The starting design is a helical minibinder of 87 residues that sits against the small subunit of an actinomycete nitrite reductase (NADH), mainly through its first and fourth helices. All structures and binding outcomes here are computed, not measured.

Target: MSWVTVGHVRDLTPGEGRTFVVDGHQIAVFLLPDGSLRATAAVCPHKGGPLADGQIDSNVVVCPLHQYAFAFESGLCTTGEVEAVPVYAARLLNEEIHIRL

Starting design: SRRREIRALRRWMRRLARKIRRRRPDPEALALKLEAVAEGIGEFDPELLRAEARILRELLEFVRDDPDLAAGVRRAYRFVVELLAEQ

In silico complex, binder last:
Amino acid sequence: MSWVTVGHVRDLTPGEGRTFVVDGHQIAVFLLPDGSLRATAAVCPHKGGPLADGQIDSNVVVCPLHQYAFAFESGLCTTGEVEAVPVYAARLLNEEIHIRL
Amino acid sequence: SRRREIRALRRWMRRLARKIRRRRPDPEALALKLEAVAEGIGEFDPELLRAEARILRELLEFVRDDPDLAAGVRRAYRFVVELLAEQ
């Protein structure tokens, strides 16, 4: 089991997400105001909305197209009958963003 | 509903325009183009939709070196093309 480096913390803005492409996967990485990271697949399972551009709080990301919310902890949709989004472990190490695939 | 989708798309395009302003060396022209698309997208006029698709395709060329911005612009383009196909 290994961590993959996808970018540097300077590529992120607190309170927002950003899409990275790693090993053919589009992954949205979110920097929470407390400095912690969260990661999901970047493509909303409903109709392909860009989750990296979604609004967030500490628990969920809200897809900007149809406002389905997905829990960072589990990927489950909390607001409707939408398939769960894949979620990934994410961490900062030496100011680099690491994702566990 | 379609109206709700269009409002959400406008809000999202404005957020994307703010990202462009932060990341591009001459951001205002690109951001203004995207904001113009967001303002017009709520009309289901085929000629307007075709013009908006052209703007988004052109915008993609200016942001394709940033995968995050390019993904956003490409998805917006696909949405406009899908609306046009429904006409």

On helix 1, the binder's Trp12 lies against the target's Pro50, Asp53, Pro64 and Leu65, while its Lys19 and Arg22 form salt bridges with Asp53 and Glu16. The binder's Asp66 and Asp68 meet the target's Arg18 and Thr19. Each design is compared with the template, the best design so far, which is initially this one.

The first design combines W12H and R15Y and is predicted to bind more weakly than the template. No reliable pose emerges. Histidine is smaller than tryptophan for covering the target's prolines and Leu65, and tyrosine replaces an arginine that hydrogen-bonds to the target's Asp53 backbone. Either change could be responsible.

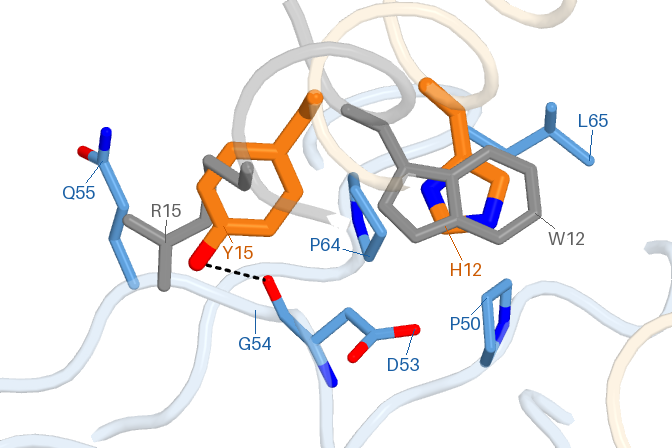
W12H and R15Y near the target's Pro50, Asp53 and Leu65, with old side chains gray, new ones orange and target residues blue. Here and below, any dashes link polar atoms that lie close in one sampled model; some don't hold up in repeat predictions, and the text doesn't count them.

After A8E, R22I and G72V, predicted binding is reduced, and the pose is uncertain. Isoleucine cannot keep the binder's salt bridge from position 22 to the target's Glu16. The other changes enlarge small residues that only graze the target, so crowding may contribute.

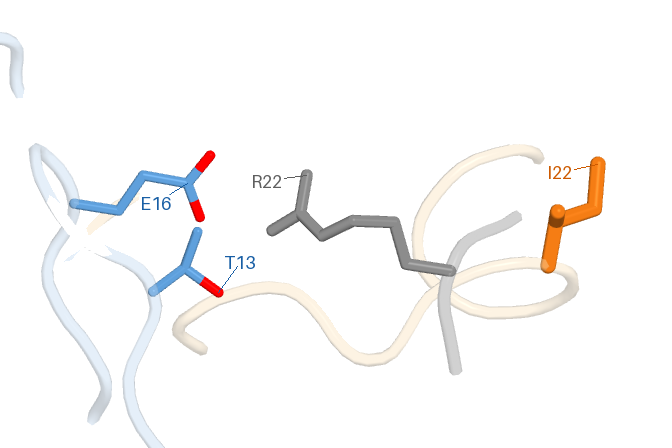
R22I beside the target's Thr13 and Glu16.

With W12Y alone, the modelled complex seems more loosely bound and has no settled arrangement. Tyrosine is also aromatic and can donate a hydrogen bond, but its single ring probably cannot both span the target's nonpolar patch and reach Asp53 as the indole does.

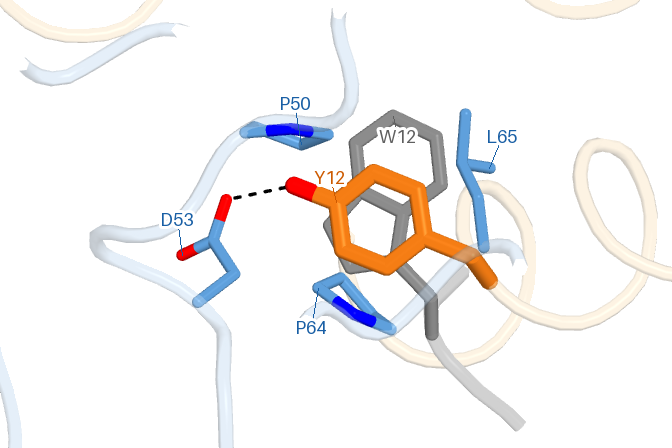
W12Y among the target's Pro50, Asp53, Pro64 and Leu65.

A design carrying L9N, R15H and D68M is expected to bind more weakly, with no dependable placement. Methionine cannot reproduce the hydrogen bonds from the binder's Asp68 to the backbone and side chain of the target's Thr19. Helix 1 also gives up Arg15 and a leucine that brushes the target's Leu65, so the cause is unresolved.

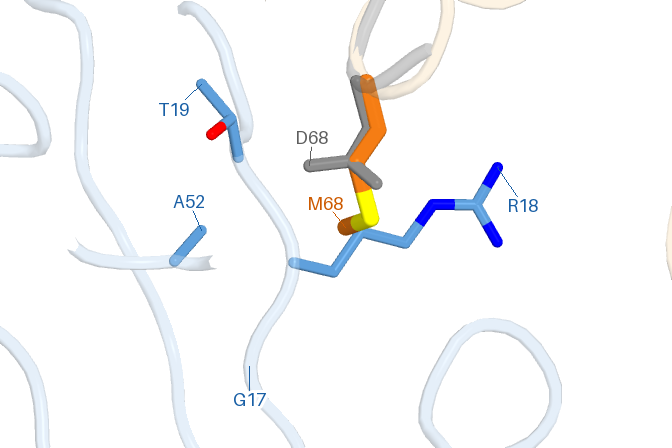
D68M near the target's Arg18 and Thr19.

Computed binding after R4Q, E5L and D68E is reduced, again without a clear pose. Leucine removes the hydrogen bond from the binder's Glu5 to the target's His66, whereas Arg4 makes only marginal contact. Glutamate keeps the charge at 68, but its extra length may misplace the carboxylate at the target's Thr19.

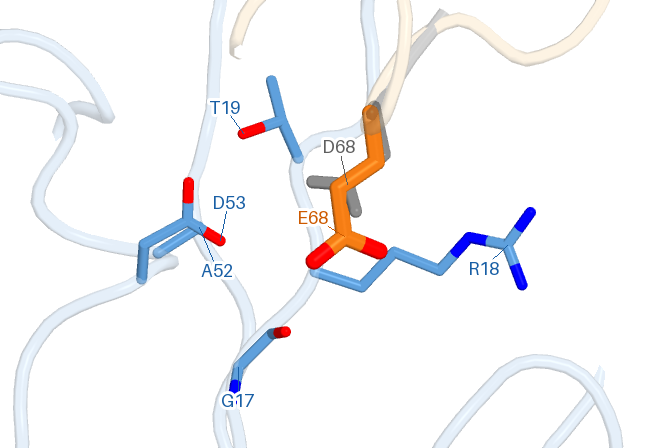
D68E near the target's Arg18, Thr19 and Asp53.

With R23I and R75L, the predicted complex seems looser, and its geometry is undefined. The binder's Arg23 rests against the target's Arg18 despite their like charges, and its Arg75 hydrogen-bonds to the backbone of Lys47 and Gly48. Any relief of repulsion apparently fails to offset what the arginines provide.

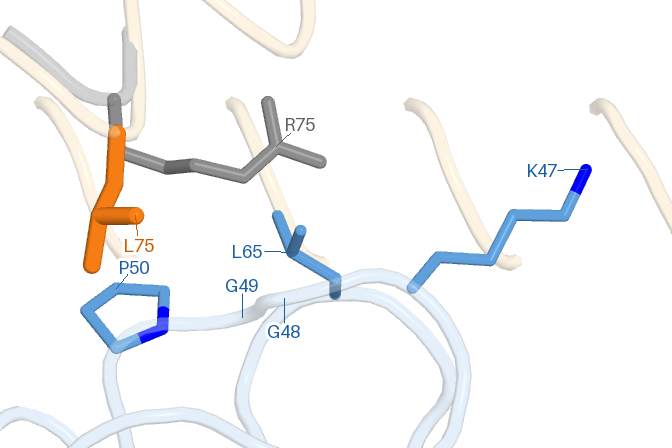
R75L beside the target's Lys47, Gly48 and Leu65.

The pairing of I41F and Q87I is predicted to bind more strongly than the template. Neither position, in helix 2 or at the chain's end, touches the target consistently before or after. Elsewhere, the binder's Lys19 gains a hydrogen bond to the target's Gly17 backbone and Arg22 settles against Thr13, while Glu5 loses its packing on His66 and Arg75 its bond to Gly48. The benefit may be indirect, and both changes enter the template.

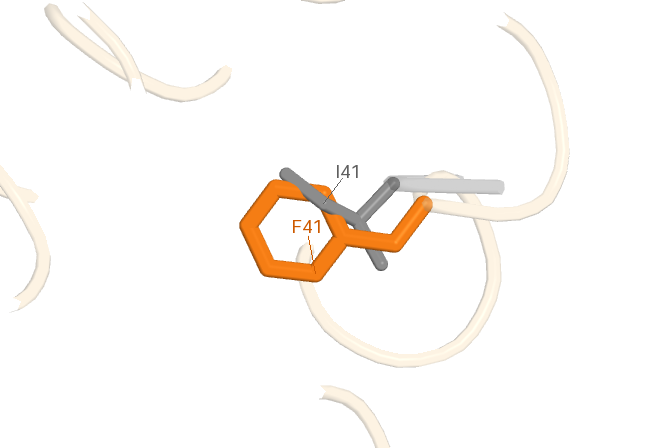
I41F, with no target residue close enough to be drawn.

After K19R and R75F, predicted binding is greatly reduced and no pose is trustworthy. Arginine retains the charge of the binder's Lys19 but may not fit between the target's Gly17 backbone and Asp53. Phenylalanine could cover the target's Pro50 and Leu65, yet, like leucine, it cannot hydrogen-bond to the Lys47 backbone.

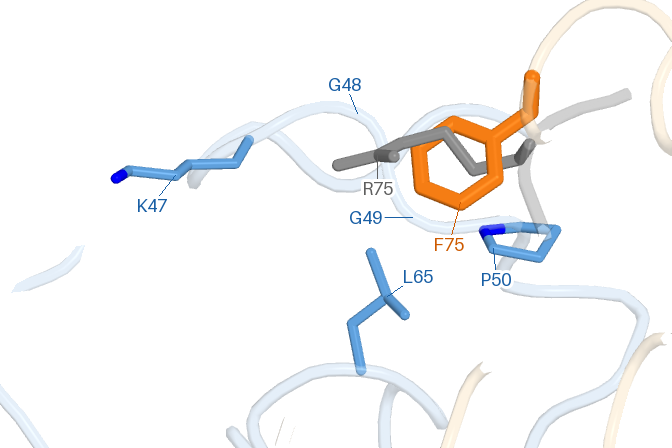
R75F beside the target's Lys47, Pro50 and Leu65.

With R15M, R22G and R23D, the modelled complex seems far looser and lacks a definite pose. In this template the binder's Arg15 and Arg22 both form salt bridges with the target's Glu16. Removing them and adding an acid probably spoils the charge match, and glycine may also weaken the helix.

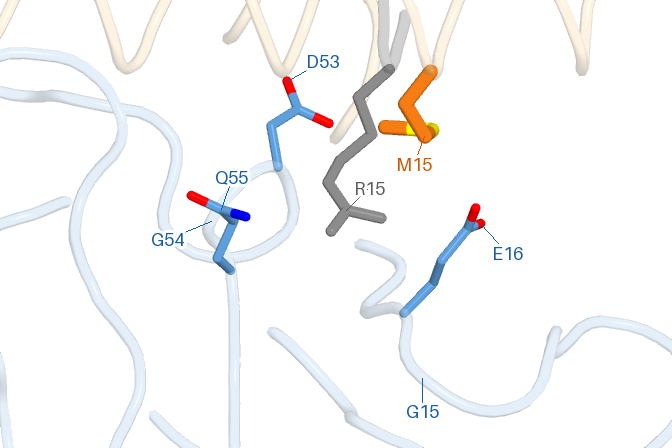
R15M near the target's Glu16 and Asp53.

A binder bearing R23Y and P67S is expected to bind much more weakly, with no reliable placement. It exchanges the arginine beside the target's Arg18 for a ring and loses the proline that lies against the target's Val21. The two effects cannot be separated.

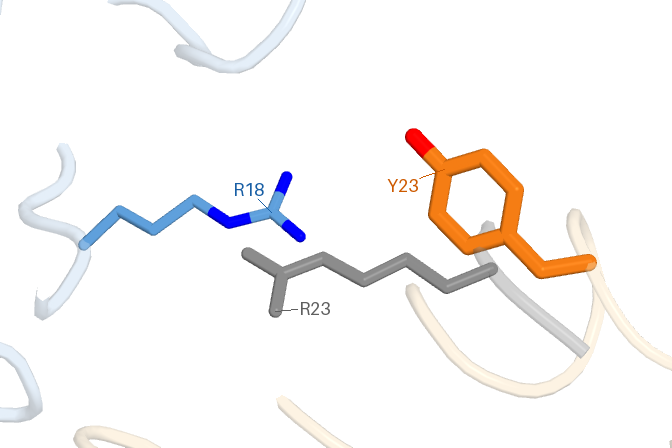
R23Y beside the target's Arg18.

Computed binding after R23W alone is greatly reduced, and the pose is unresolved. Replacing like charge with a ring that could stack on the target's Arg18 looks attractive, so the contacts do not readily explain this. The binder's loop may need arginine's flexible, polar reach.

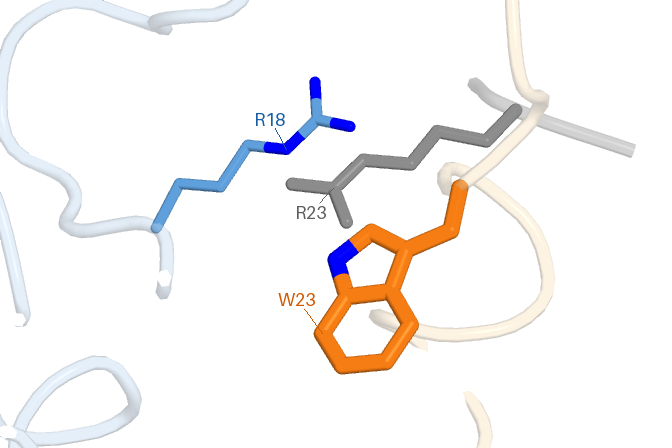
R23W beside the target's Arg18.

With D66S, the predicted complex seems much more loosely bound and cannot be placed with confidence. Neutral serine removes the binder's salt bridge to the target's Arg18. As this is the only change, that pairing probably helps anchor the present pose.

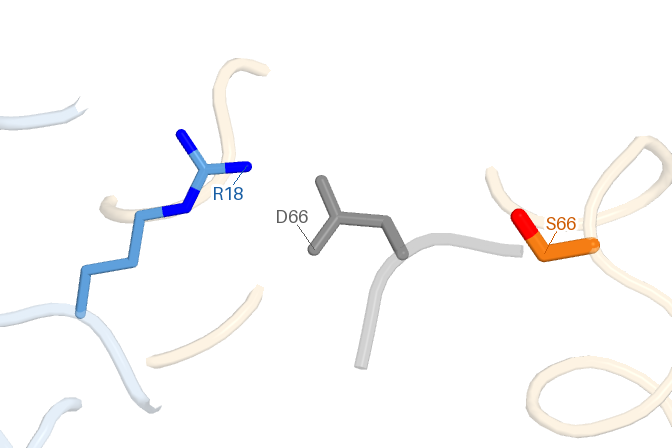
D66S beside the target's Arg18.

The combination of R15D and D68I is predicted to bind much more weakly, with no clear pose. Aspartate at 15 brings negative charge toward the target's Glu16 and Asp53. Isoleucine at 68 removes an acid near Asp53, but also the side-chain hydrogen bonds to the target's Thr19. Both changes are plausible liabilities.

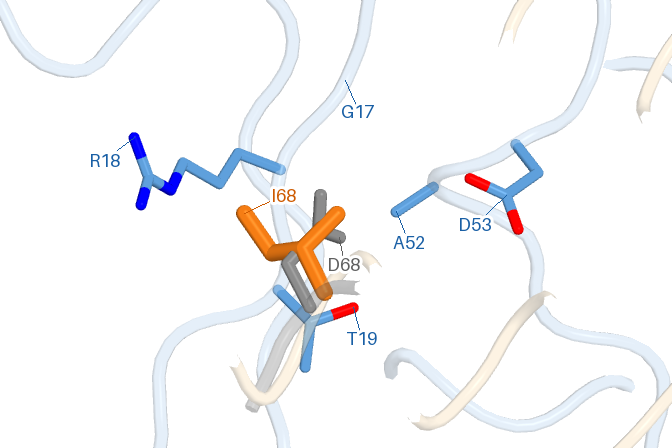
D68I near the target's Arg18, Thr19 and Asp53.

After D26E, E52M and V73I, predicted binding is greatly improved. These positions, in a loop and in helices 3 and 4, have no stable target contact in either form. The binder's Arg15 newly lies against the target's Gln55, and Lys19 against Glu16. Better packing within the binder might be responsible, although the contacts do not show why the gain is so large. All three changes join the template.

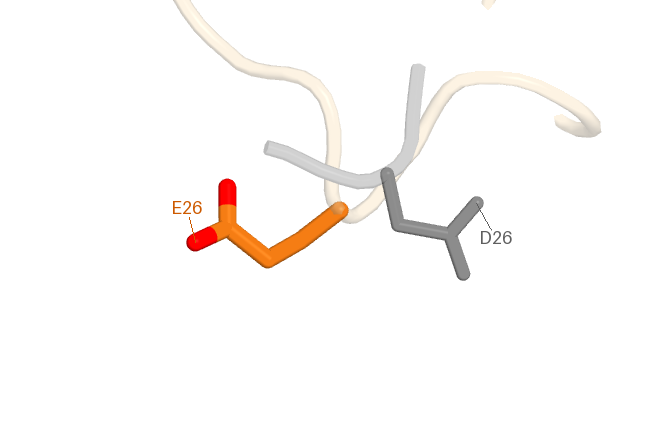
D26E, with no target residue close enough to be drawn.

With F79H, the modelled complex seems more tightly bound. The phenylalanine on helix 4 lay against the target's Leu65, whereas histidine makes no lasting contact, and the pose shifts. The binder's Ala8 now rests on Leu65, and its Arg23 stops packing on Arg18 and hydrogen-bonds to the backbone of the target's Arg10 and Asp11. The binder's Asp66 loses its salt bridge, and Pro67 leaves the target's Val21. Giving up a nonpolar contact apparently permits a better seating, and the change is kept.

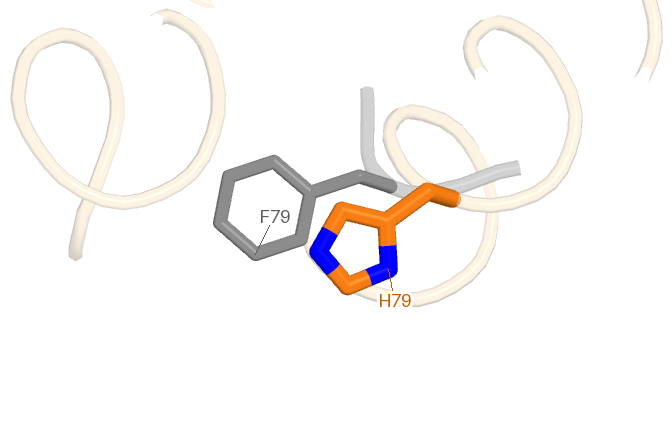
F79H, with no target residue close enough to be drawn.

A design with W12Q, L32Y and A36R is expected to bind much more weakly than this template and finds no dependable pose. Glutamine lacks the indole's broad face. On helix 2, the binder's Leu32 now lies against the target's Val21 and Gln26, and Ala36 against Val43, so larger, more polar replacements may also fit poorly.

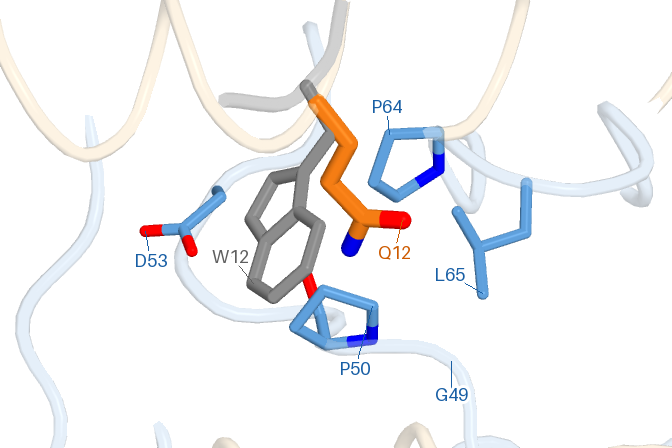
W12Q among the target's Pro50, Asp53, Pro64 and Leu65.

Computed binding after A8V and W12K is greatly reduced, with the pose uncertain. Lysine could pair with the target's Asp53 but would cover its prolines poorly, consistent with the other replacements of the binder's Trp12. Branched valine may also crowd the target's Leu65.

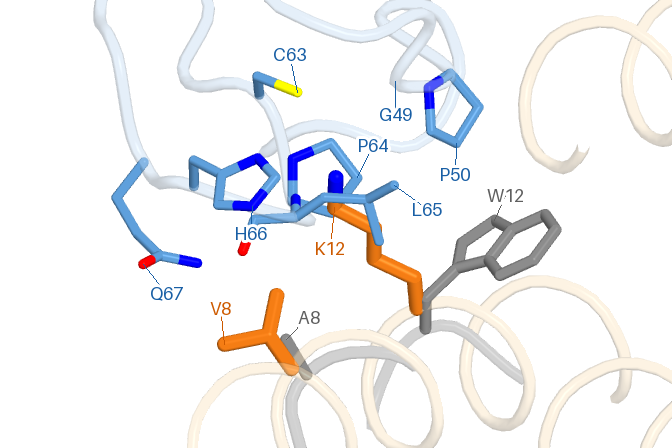
W12K and A8V near the target's Pro50, Pro64 and Leu65.

The best design overall carries D26E, I41F, E52M, V73I, F79H and Q87I. It is predicted to bind far more strongly than the starting design, through a confidently modelled interface formed mainly by helices 1 and 2.

Final design: SRRREIRALRRWMRRLARKIRRRRPEPEALALKLEAVAEGFGEFDPELLRAMARILRELLEFVRDDPDLAAGIRRAYRHVVELLAEI

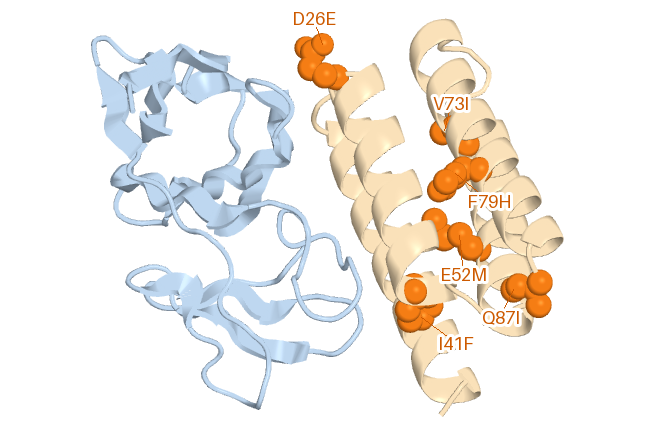
The final complex, with the target pale blue, the binder pale orange and side chains that differ from the start as orange spheres.

The predictions favor covering the target's Pro50, Pro64 and Leu65 with tryptophan at binder position 12, which also hydrogen-bonds to Asp53. In the final pose, the binder's Ala8, Val37 and Phe41 add nonpolar contact at Leu65, while its Leu32 and Ala36 meet Val21 and Val43. Around this patch they favor long, basic side chains: the binder's Arg15, Lys19 and Lys33 at the target's Asp53, Arg22 at Glu16, and Arg23 at the Arg10 and Asp11 backbone. The binder's Glu5 supplies a hydrogen bond to His66. Its Asp66, Asp68 and Arg75 appear to serve the earlier pose and are absent from the final interface.

The predictions argue against shrinking Trp12, placing a bulky ring at 23, or stripping positive charge from the face that meets the target's acids, although that last lesson rests on combined changes. They favor keeping those anchors and exploring the surrounding framework, where even a lost contact can accompany a better modelled fit.